Biochemist: The target is a DUF465 domain-containing protein from Pseudomonadota: MSHTPFELSEEFPEYAPLIQKMNKGDAHFQRLTEAYHTLNRYVHRAESDIEPTSHQYLEEMKVRRSHLKDEILQMLKTGSEKPESDTPSSENPSIHSDF

The starting minibinder is: LSEGLSLKERRRRARRAVKTLIAMAALLAMVVSVELGASPEEIERIGEAIGKDMSKRAYKFYRKAFSKKEAKKEVKKDYKEYKKLYKKMLKKKQ

In silico complex, binder last:
């Protein structure tokens, strides 16, 4: 519940079904989303407990969270753009010159 | 005669600060390794690079309450804990 892909589904609602599908079928994607959720929870908690030692790492963790989110989005875009067919022949009824 | 923070309390503060540093460093190393899809060799290199940085920072905190020799000893222990935590985070369990 607390560390489910649900948070990514709120970030990218148009990809929610794909996120769930890829979490089941792509081990790399699953590890990325798990890393993102773990990192996101830690950053959220750490921001309320600011220690001088932790400031530089907290900033780096925010950077890594952003990079993970971008990479996840890129995989989602690639997965949604990956056509199941190369070119639908819907416009290929060859209606043009058969005349 | 001096009544400020006891040595025990200064050492406790240093250990608490470093405990947070260990957790953050291990998490950061895990995230980098996952993001890159790192090979076992790259996992070791990433762990060493971030662990070296963590060790430098931990040493600075310990020197507030420990001698140079004692601080190095504490950092050595913490590096081992960091590596264990990093490897545990990389493992996937139920």
């Amino acid at each position: 519940m607390s560390h489910t892909p649900f948070e990514l589904s709120e970030e990218f609602p148009e990809y929610a079904p794909l996120i769930q599908k890829m979490n089941k079928g792509d081990a790399h994607f699953q590890r990325l989303t798990e890393a993102y959720h773990t990192l996101n929870r830690y950053v959220h908690r750490a921001e309320s407990d600011i220690e001088p030692t932790s400031h530089q790492y907290l900033e780096e963790m925010k950077v890594r969270r952003s990079h993970l989110k971008d990479e996840i989005l890129q995989m989602l875009k690639t997965g949604s753009e990956k056509p199941e067919s190369d070119t639908p022949s819907s416009e290929n009824p060859s209606i043009h010159s058969d005349f | 005669l001096s009544e400020g923070l006891s040595l025990k309390e200064r050492r406790r503060r240093a250990r608490r600060a470093v405990k947070t540093l260990i957790a953050m460093a291990a998490l950061l190393a895990m995230v980098v390794s996952v993001e890159l899809g790192a090979s076992p060799e790259e996992i070791e290199r990433i762990g060493e690079a971030i662990g070296k940085d963590m060790s430098k920072r931990a040493y600075k905190f310990y020197r507030k309450a420990f001698s140079k020799k004692e601080a190095k000893k504490e950092v050595k222990k913490d590096y081992k804990e960091y590596k264990k935590l990093y490897k545990k985070m990389l493992k996937k369990k139920q």

Structural biologist: However plausible they seem, the structures and binding effects here are all computed, not measured.

Biochemist: Would you expect lysine in place of the binder's Arg10 to help it engage the target?

Structural biologist: No, predicted engagement seems unaffected. Neither side chain makes a lasting target contact from this spot on helix 1. Elsewhere, binder Phe61 loses touch with target Thr53 at no apparent cost. The parent sequence, our best so far, keeps arginine.

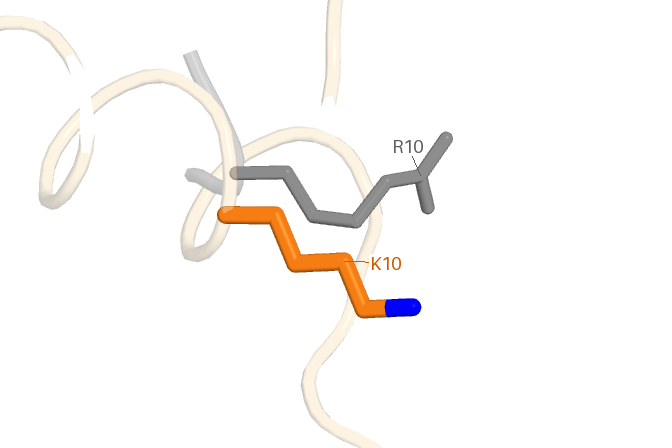
Lysine (orange) in place of binder Arg10 (gray), with the old binder overlaid on the new pose and no target residue (otherwise blue) near enough to draw. Dashes in these pictures mark polar contacts in a single prediction; some don't hold up in repeat predictions, and the text doesn't count them.

Biochemist: Would swapping the parent sequence for a variant with leucine in place of Val31 improve our hit?

Structural biologist: No, it's a large predicted setback. Val31, on binder helix 1, nestles against target Leu39 and Leu68, whereas the leucine variant has no reliable bound arrangement. Both are hydrophobic, so size or shape is the likely problem. Valine stays.

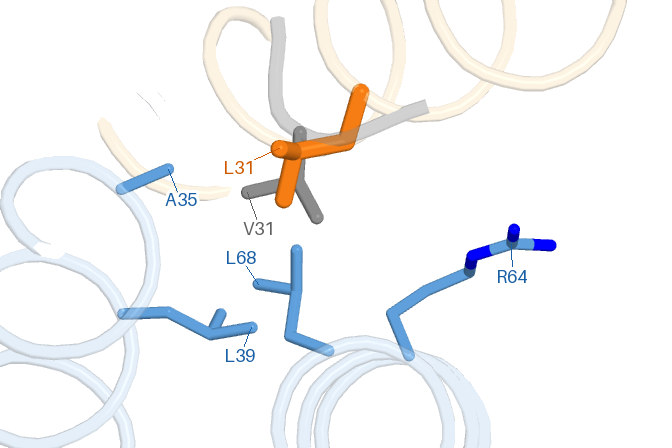
Leucine in place of binder Val31, with target Ala35, Leu39, Arg64 and Leu68.

Biochemist: Hypothetically, would tyrosine in place of Ala17 make this binder worse or better?

Structural biologist: Neither, by prediction. On helix 1, alanine only grazes target Glu51 and Thr53. Tyrosine rests against that threonine without evident benefit, so we keep alanine.

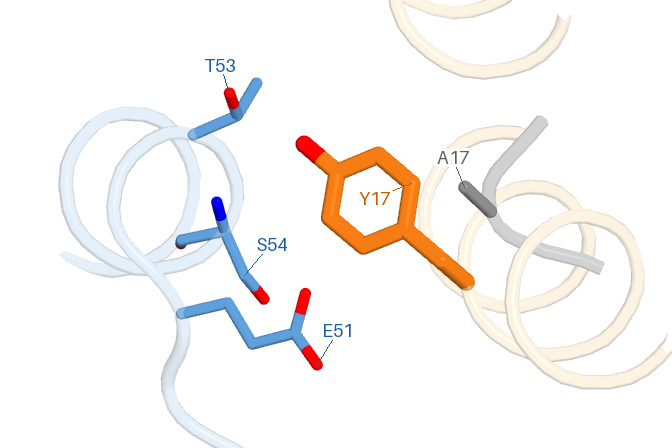
Tyrosine in place of binder Ala17, with target Glu51, Thr53 and Ser54.

Biochemist: How does glutamine in place of binder Arg57 compare with the parent sequence?

Structural biologist: It probably matches it. From helix 2, arginine hydrogen-bonds to target Gln56 and lies against both it and Tyr57. Glutamine keeps only the tyrosine contact. Binder Thr20 gains contact with target Thr53, while binder Leu28 and Val34 lose some packing. The hydrogen bond looks dispensable, but arginine stays.

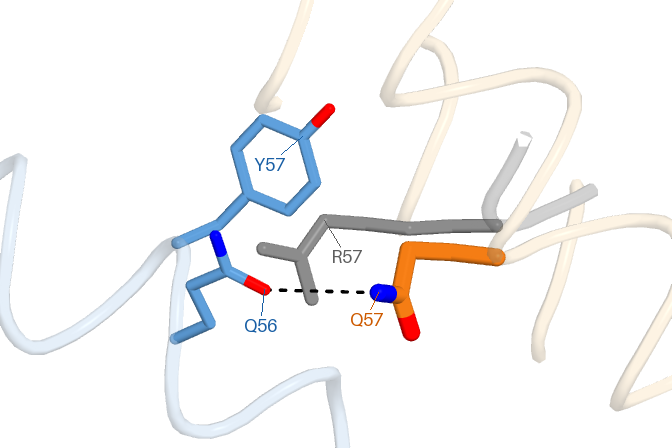
Glutamine in place of binder Arg57, with target Gln56 and Tyr57.

Biochemist: If we put alanine in place of binder Val34, do we lose predicted affinity?

Structural biologist: Yes, it is expected to fall. This helix 1 valine sits against target Arg31 and Leu32, and with alanine the binder can't be placed reliably. A lone methyl group probably covers too little of that surface. We retain valine.

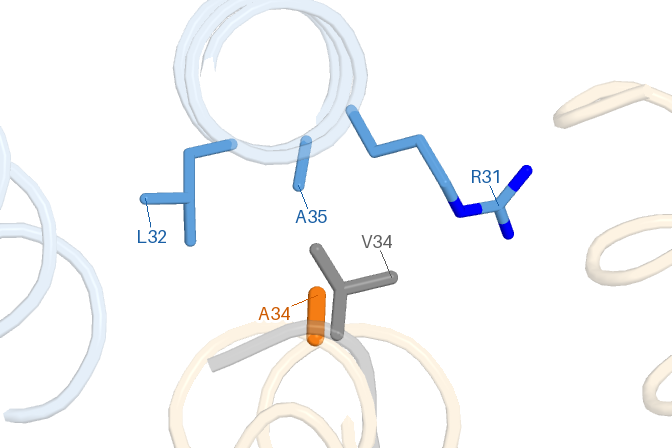
Alanine in place of binder Val34, overlaid on the earlier pose, with target Arg31, Leu32 and Ala35.

Biochemist: Would you expect proline in place of binder Glu35 to help?

Structural biologist: No, it should hinder engagement severely. Late in helix 1, glutamate forms a salt bridge with target Arg64 and leans on Leu68. Proline gives no trustworthy complex, plausibly because it both removes the charge and disrupts the helix. Glutamate stays.

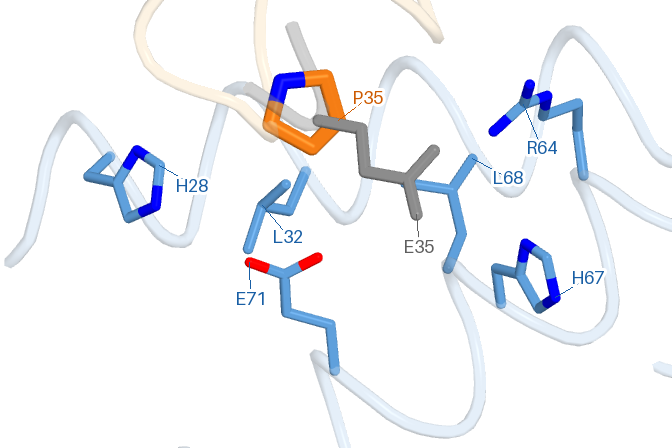
Proline in place of binder Glu35, with target residues including Arg64, His67 and Leu68.

Biochemist: Would histidine in place of that same Glu35 improve our hit?

Structural biologist: No, it's a predicted setback, though smaller than with proline. The binding mode again becomes uncertain. Histidine is mostly neutral, so it presumably can't replace the salt bridge to target Arg64. The parent sequence stands.

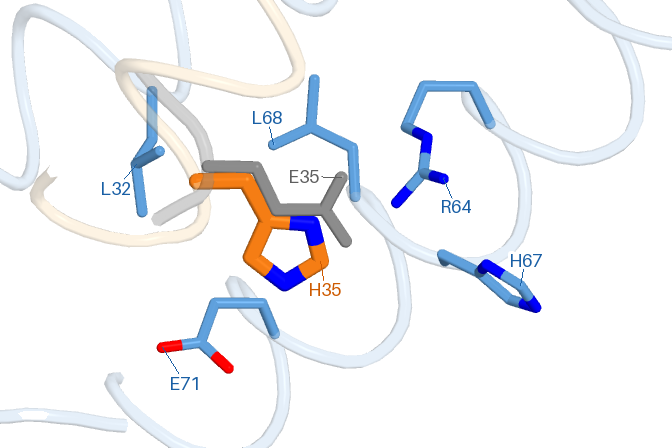
Histidine in place of binder Glu35, with target Leu32, Arg64, His67, Leu68 and Glu71.

Biochemist: Would asparagine in place of Gly37 make the binder worse or better?

Structural biologist: Better, the prediction says. Glycine, in the loop after helix 1, has no persistent target contact, while asparagine reaches target His28. That probably extends the interface, and Asn37 joins the parent sequence.

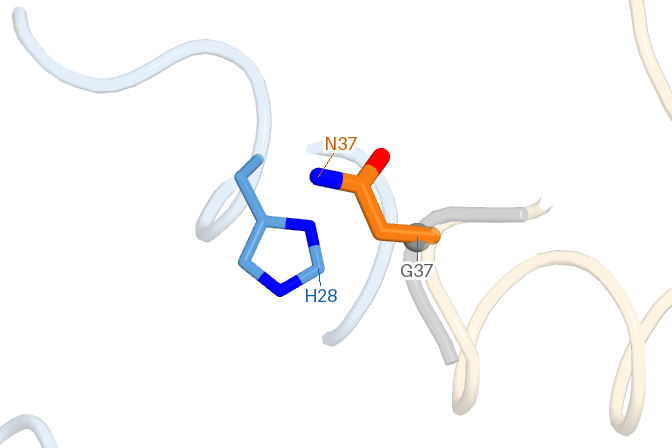
Asparagine in place of binder Gly37, with target His28.

Biochemist: How does aspartate in place of binder Glu35 compare with this new parent sequence?

Structural biologist: It probably underperforms it. Aspartate keeps the contacts with target Arg64 and Leu68, salt bridge included, and adds a hydrogen bond to His67. But it also sits near the negative charge of target Glu71, and repulsion may outweigh the gain. We keep the longer glutamate.

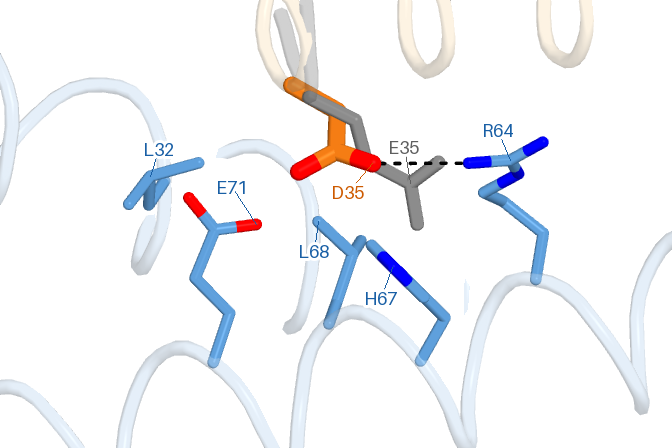
Aspartate in place of binder Glu35, with target Leu32, Arg64, His67, Leu68 and Glu71.

Biochemist: With glutamate in place of binder Met24, do we lose predicted affinity?

Structural biologist: Yes, computed affinity falls sharply. Methionine reaches from helix 1 in among target Tyr42, Tyr57, Leu58 and Met61. With glutamate, no dependable complex emerges, likely because burying a charge in that hydrophobic patch is costly. Methionine stays.

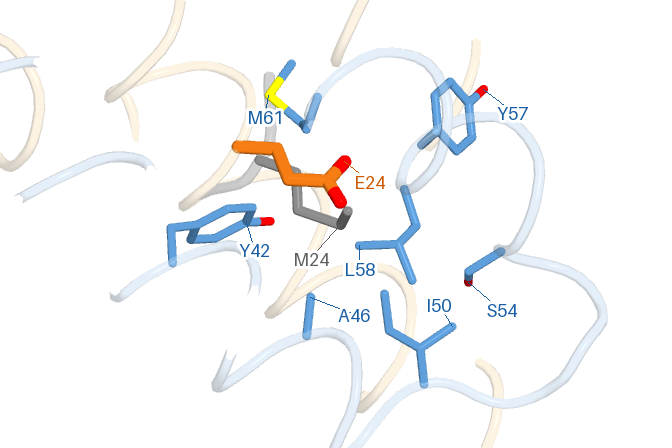
Glutamate in place of binder Met24, with target residues including Tyr42, Tyr57, Leu58 and Met61.

Biochemist: Would you expect tyrosine in place of binder Lys64 to help engagement?

Structural biologist: No, it seems unaffected in the prediction. This helix 2 lysine only brushes target Thr53, and tyrosine finds no stable partner, so little appears to be at stake. Lysine remains.

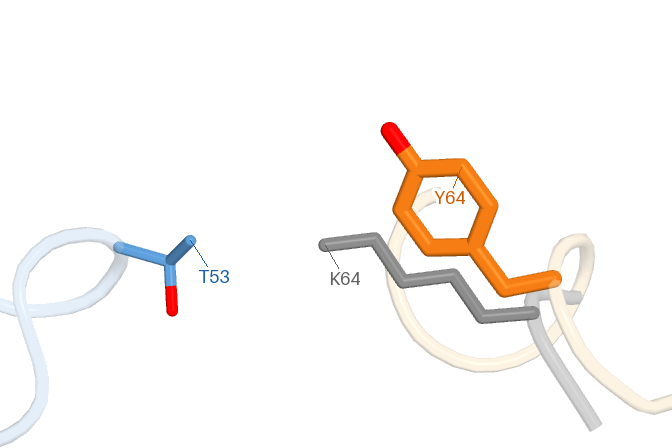
Tyrosine in place of binder Lys64, with target Thr53.

Biochemist: Would switching to phenylalanine in place of binder Asp53 improve our hit?

Structural biologist: No, this trial is a major predicted setback. Aspartate, on helix 2, hydrogen-bonds to target Tyr57. Phenylalanine touches that tyrosine but can't form the bond, and the binder shifts on the target. The polar contact may help set its position, and we keep aspartate.

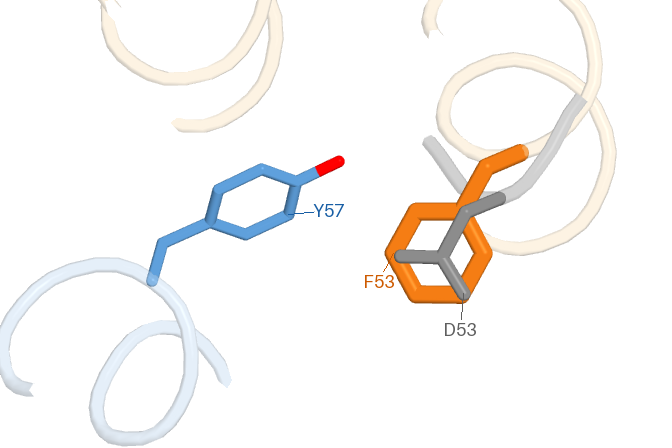
Phenylalanine in place of binder Asp53, with target Tyr57.

Biochemist: Hypothetically, would tyrosine in place of Met54 make the binder worse or better?

Structural biologist: Worse, as modelled. This helix 2 methionine makes a backbone hydrogen bond to target Tyr57. Tyrosine holds no steady contact, although binder Met89 now meets target Tyr42. Perhaps the bulky ring nudges the backbone out of position. Met54 stays.

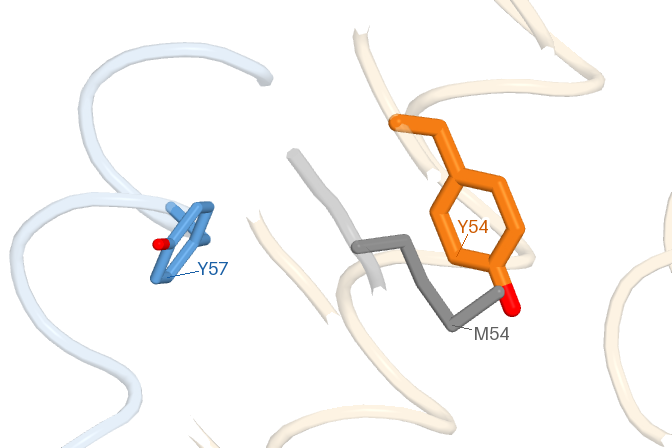
Tyrosine in place of binder Met54, with target Tyr57.

Biochemist: How do you rate methionine in place of binder Lys93 against the parent sequence?

Structural biologist: It probably outperforms it. From helix 3, lysine contacts only target Glu34, while methionine lies across target Arg31, Glu34 and Ala35. A flexible nonpolar chain may suit the alanine and the carbon stems of those charged residues. Binder Leu27 loses target Thr38, and binder Met30 loses target Ala35, but the replacement is carried forward.

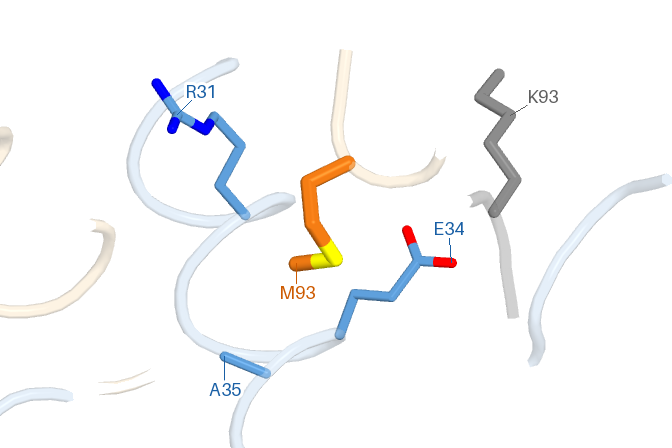
Methionine in place of binder Lys93, with the old binder overlaid on the new pose, beside target Arg31, Glu34 and Ala35.

Biochemist: If we put isoleucine in place of binder Val34, does predicted affinity drop?

Structural biologist: No, it is expected to hold. In this background, either side chain reaches from helix 1 to target Arg31, Leu32 and Ala35. Unlike trimming to alanine, adding a carbon seems harmless. With nothing gained, valine stays.

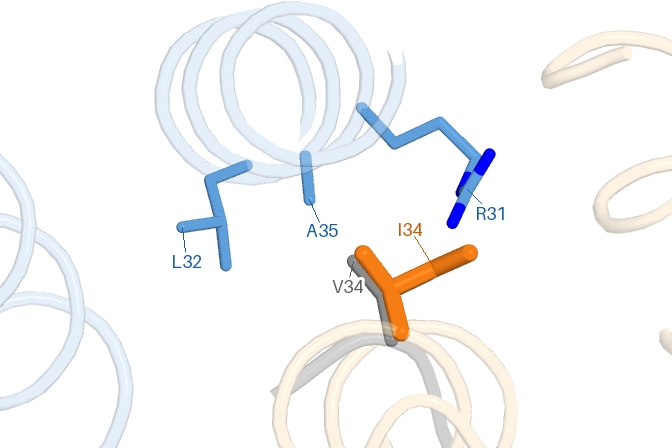
Isoleucine in place of binder Val34, with target Arg31, Leu32 and Ala35.

Biochemist: Would you expect tyrosine in place of Ile50 to help the binder engage?

Structural biologist: Yes, it should help. Isoleucine, on helix 2, scarcely reaches target Tyr57. Tyrosine lies against target Glu60 and hydrogen-bonds to it, so its greater reach and hydroxyl group probably explain the predicted gain. Tyr50 enters the parent sequence.

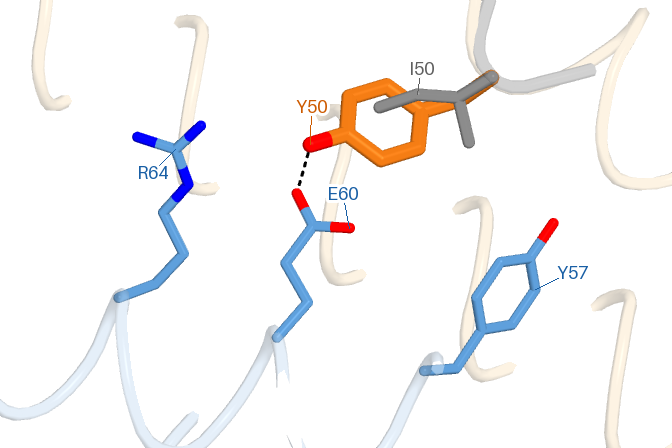
Tyrosine in place of binder Ile50, with target Tyr57, Glu60 and Arg64.

Biochemist: Would a variant with valine in place of binder Thr20 improve our hit?

Structural biologist: No, it's predicted to be a lateral change. These similarly shaped residues both just skim target Tyr42 from helix 1, so the hydroxyl seems unimportant. Threonine stays.

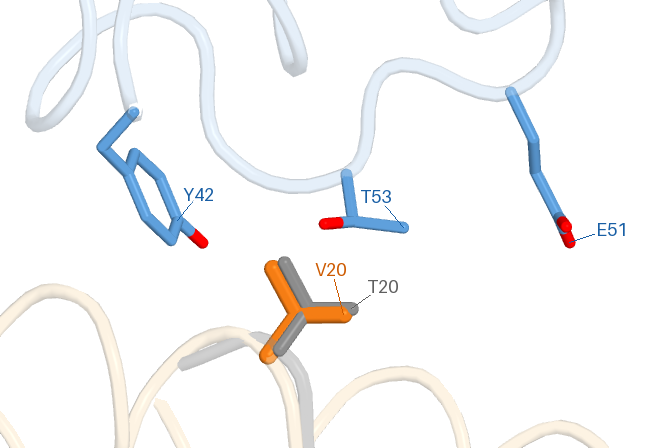
Valine in place of binder Thr20, with target Tyr42, Glu51 and Thr53.

Biochemist: Would valine in place of Phe61 make the binder worse or better?

Structural biologist: Better, by prediction, so valine is adopted. Both side chains meet target Thr53 from helix 2, and the contacts don't explain the difference.

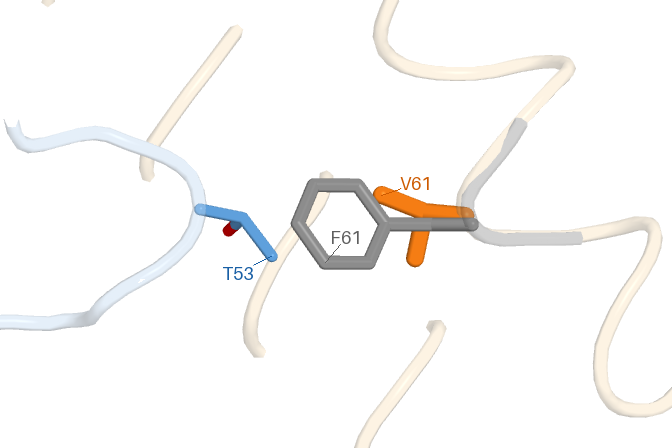
Valine in place of binder Phe61, with target Thr53.

Biochemist: Which design ranks highest overall?

Structural biologist: The binder combining Asn37, Tyr50, Val61 and Met93. It is predicted to be far better than the start, with a confidently modelled interface: LSEGLSLKERRRRARRAVKTLIAMAALLAMVVSVELNASPEEIERIGEAYGKDMSKRAYKVYRKAFSKKEAKKEVKKDYKEYKKLYKKMLKKMQ

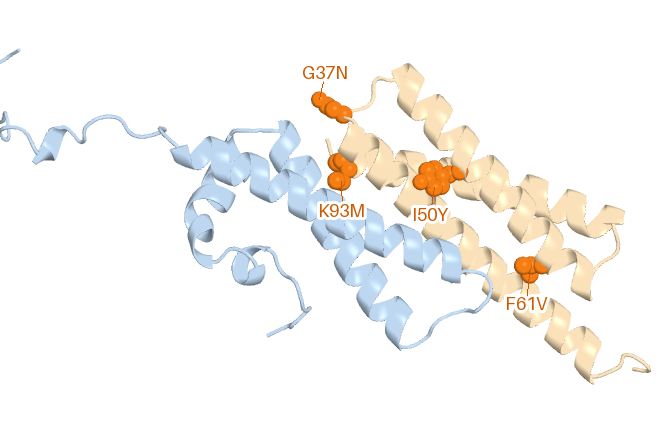
The whole final complex, with the target pale blue, the binder pale orange and side chains that differ from the start as orange spheres.

Biochemist: So what does this target want from a binder?

Structural biologist: The predictions favor a closely fitted hydrophobic face on binder helix 1. That means methionine at 24 for the patch around target Tyr42, Tyr57, Leu58 and Met61, a compact valine at 31 against target Leu39 and Leu68, and valine or isoleucine at 34. Binder Leu21, Leu27 and Leu28 share that face, though no trial varies them. Glutamate is the preferred partner at 35 for target Arg64.

On helix 2, they favor the hydrogen bonds from binder Asp53 and the Met54 backbone to target Tyr57, and from binder Tyr50 to target Glu60, along with valine over phenylalanine at 61. Binder Asn37 and Met93 extend the coverage from target His28 to Ala35, and in the final complex that asparagine also hydrogen-bonds to target Arg31.

The replacements tried at binder positions 10, 17, 20, 57 and 64 matter little. What the predictions disfavor is a negative charge at 24, leucine's extra bulk at 31, shrinking 34 to alanine, proline, histidine or aspartate at 35, and the aromatic rings tried at 53 and 54.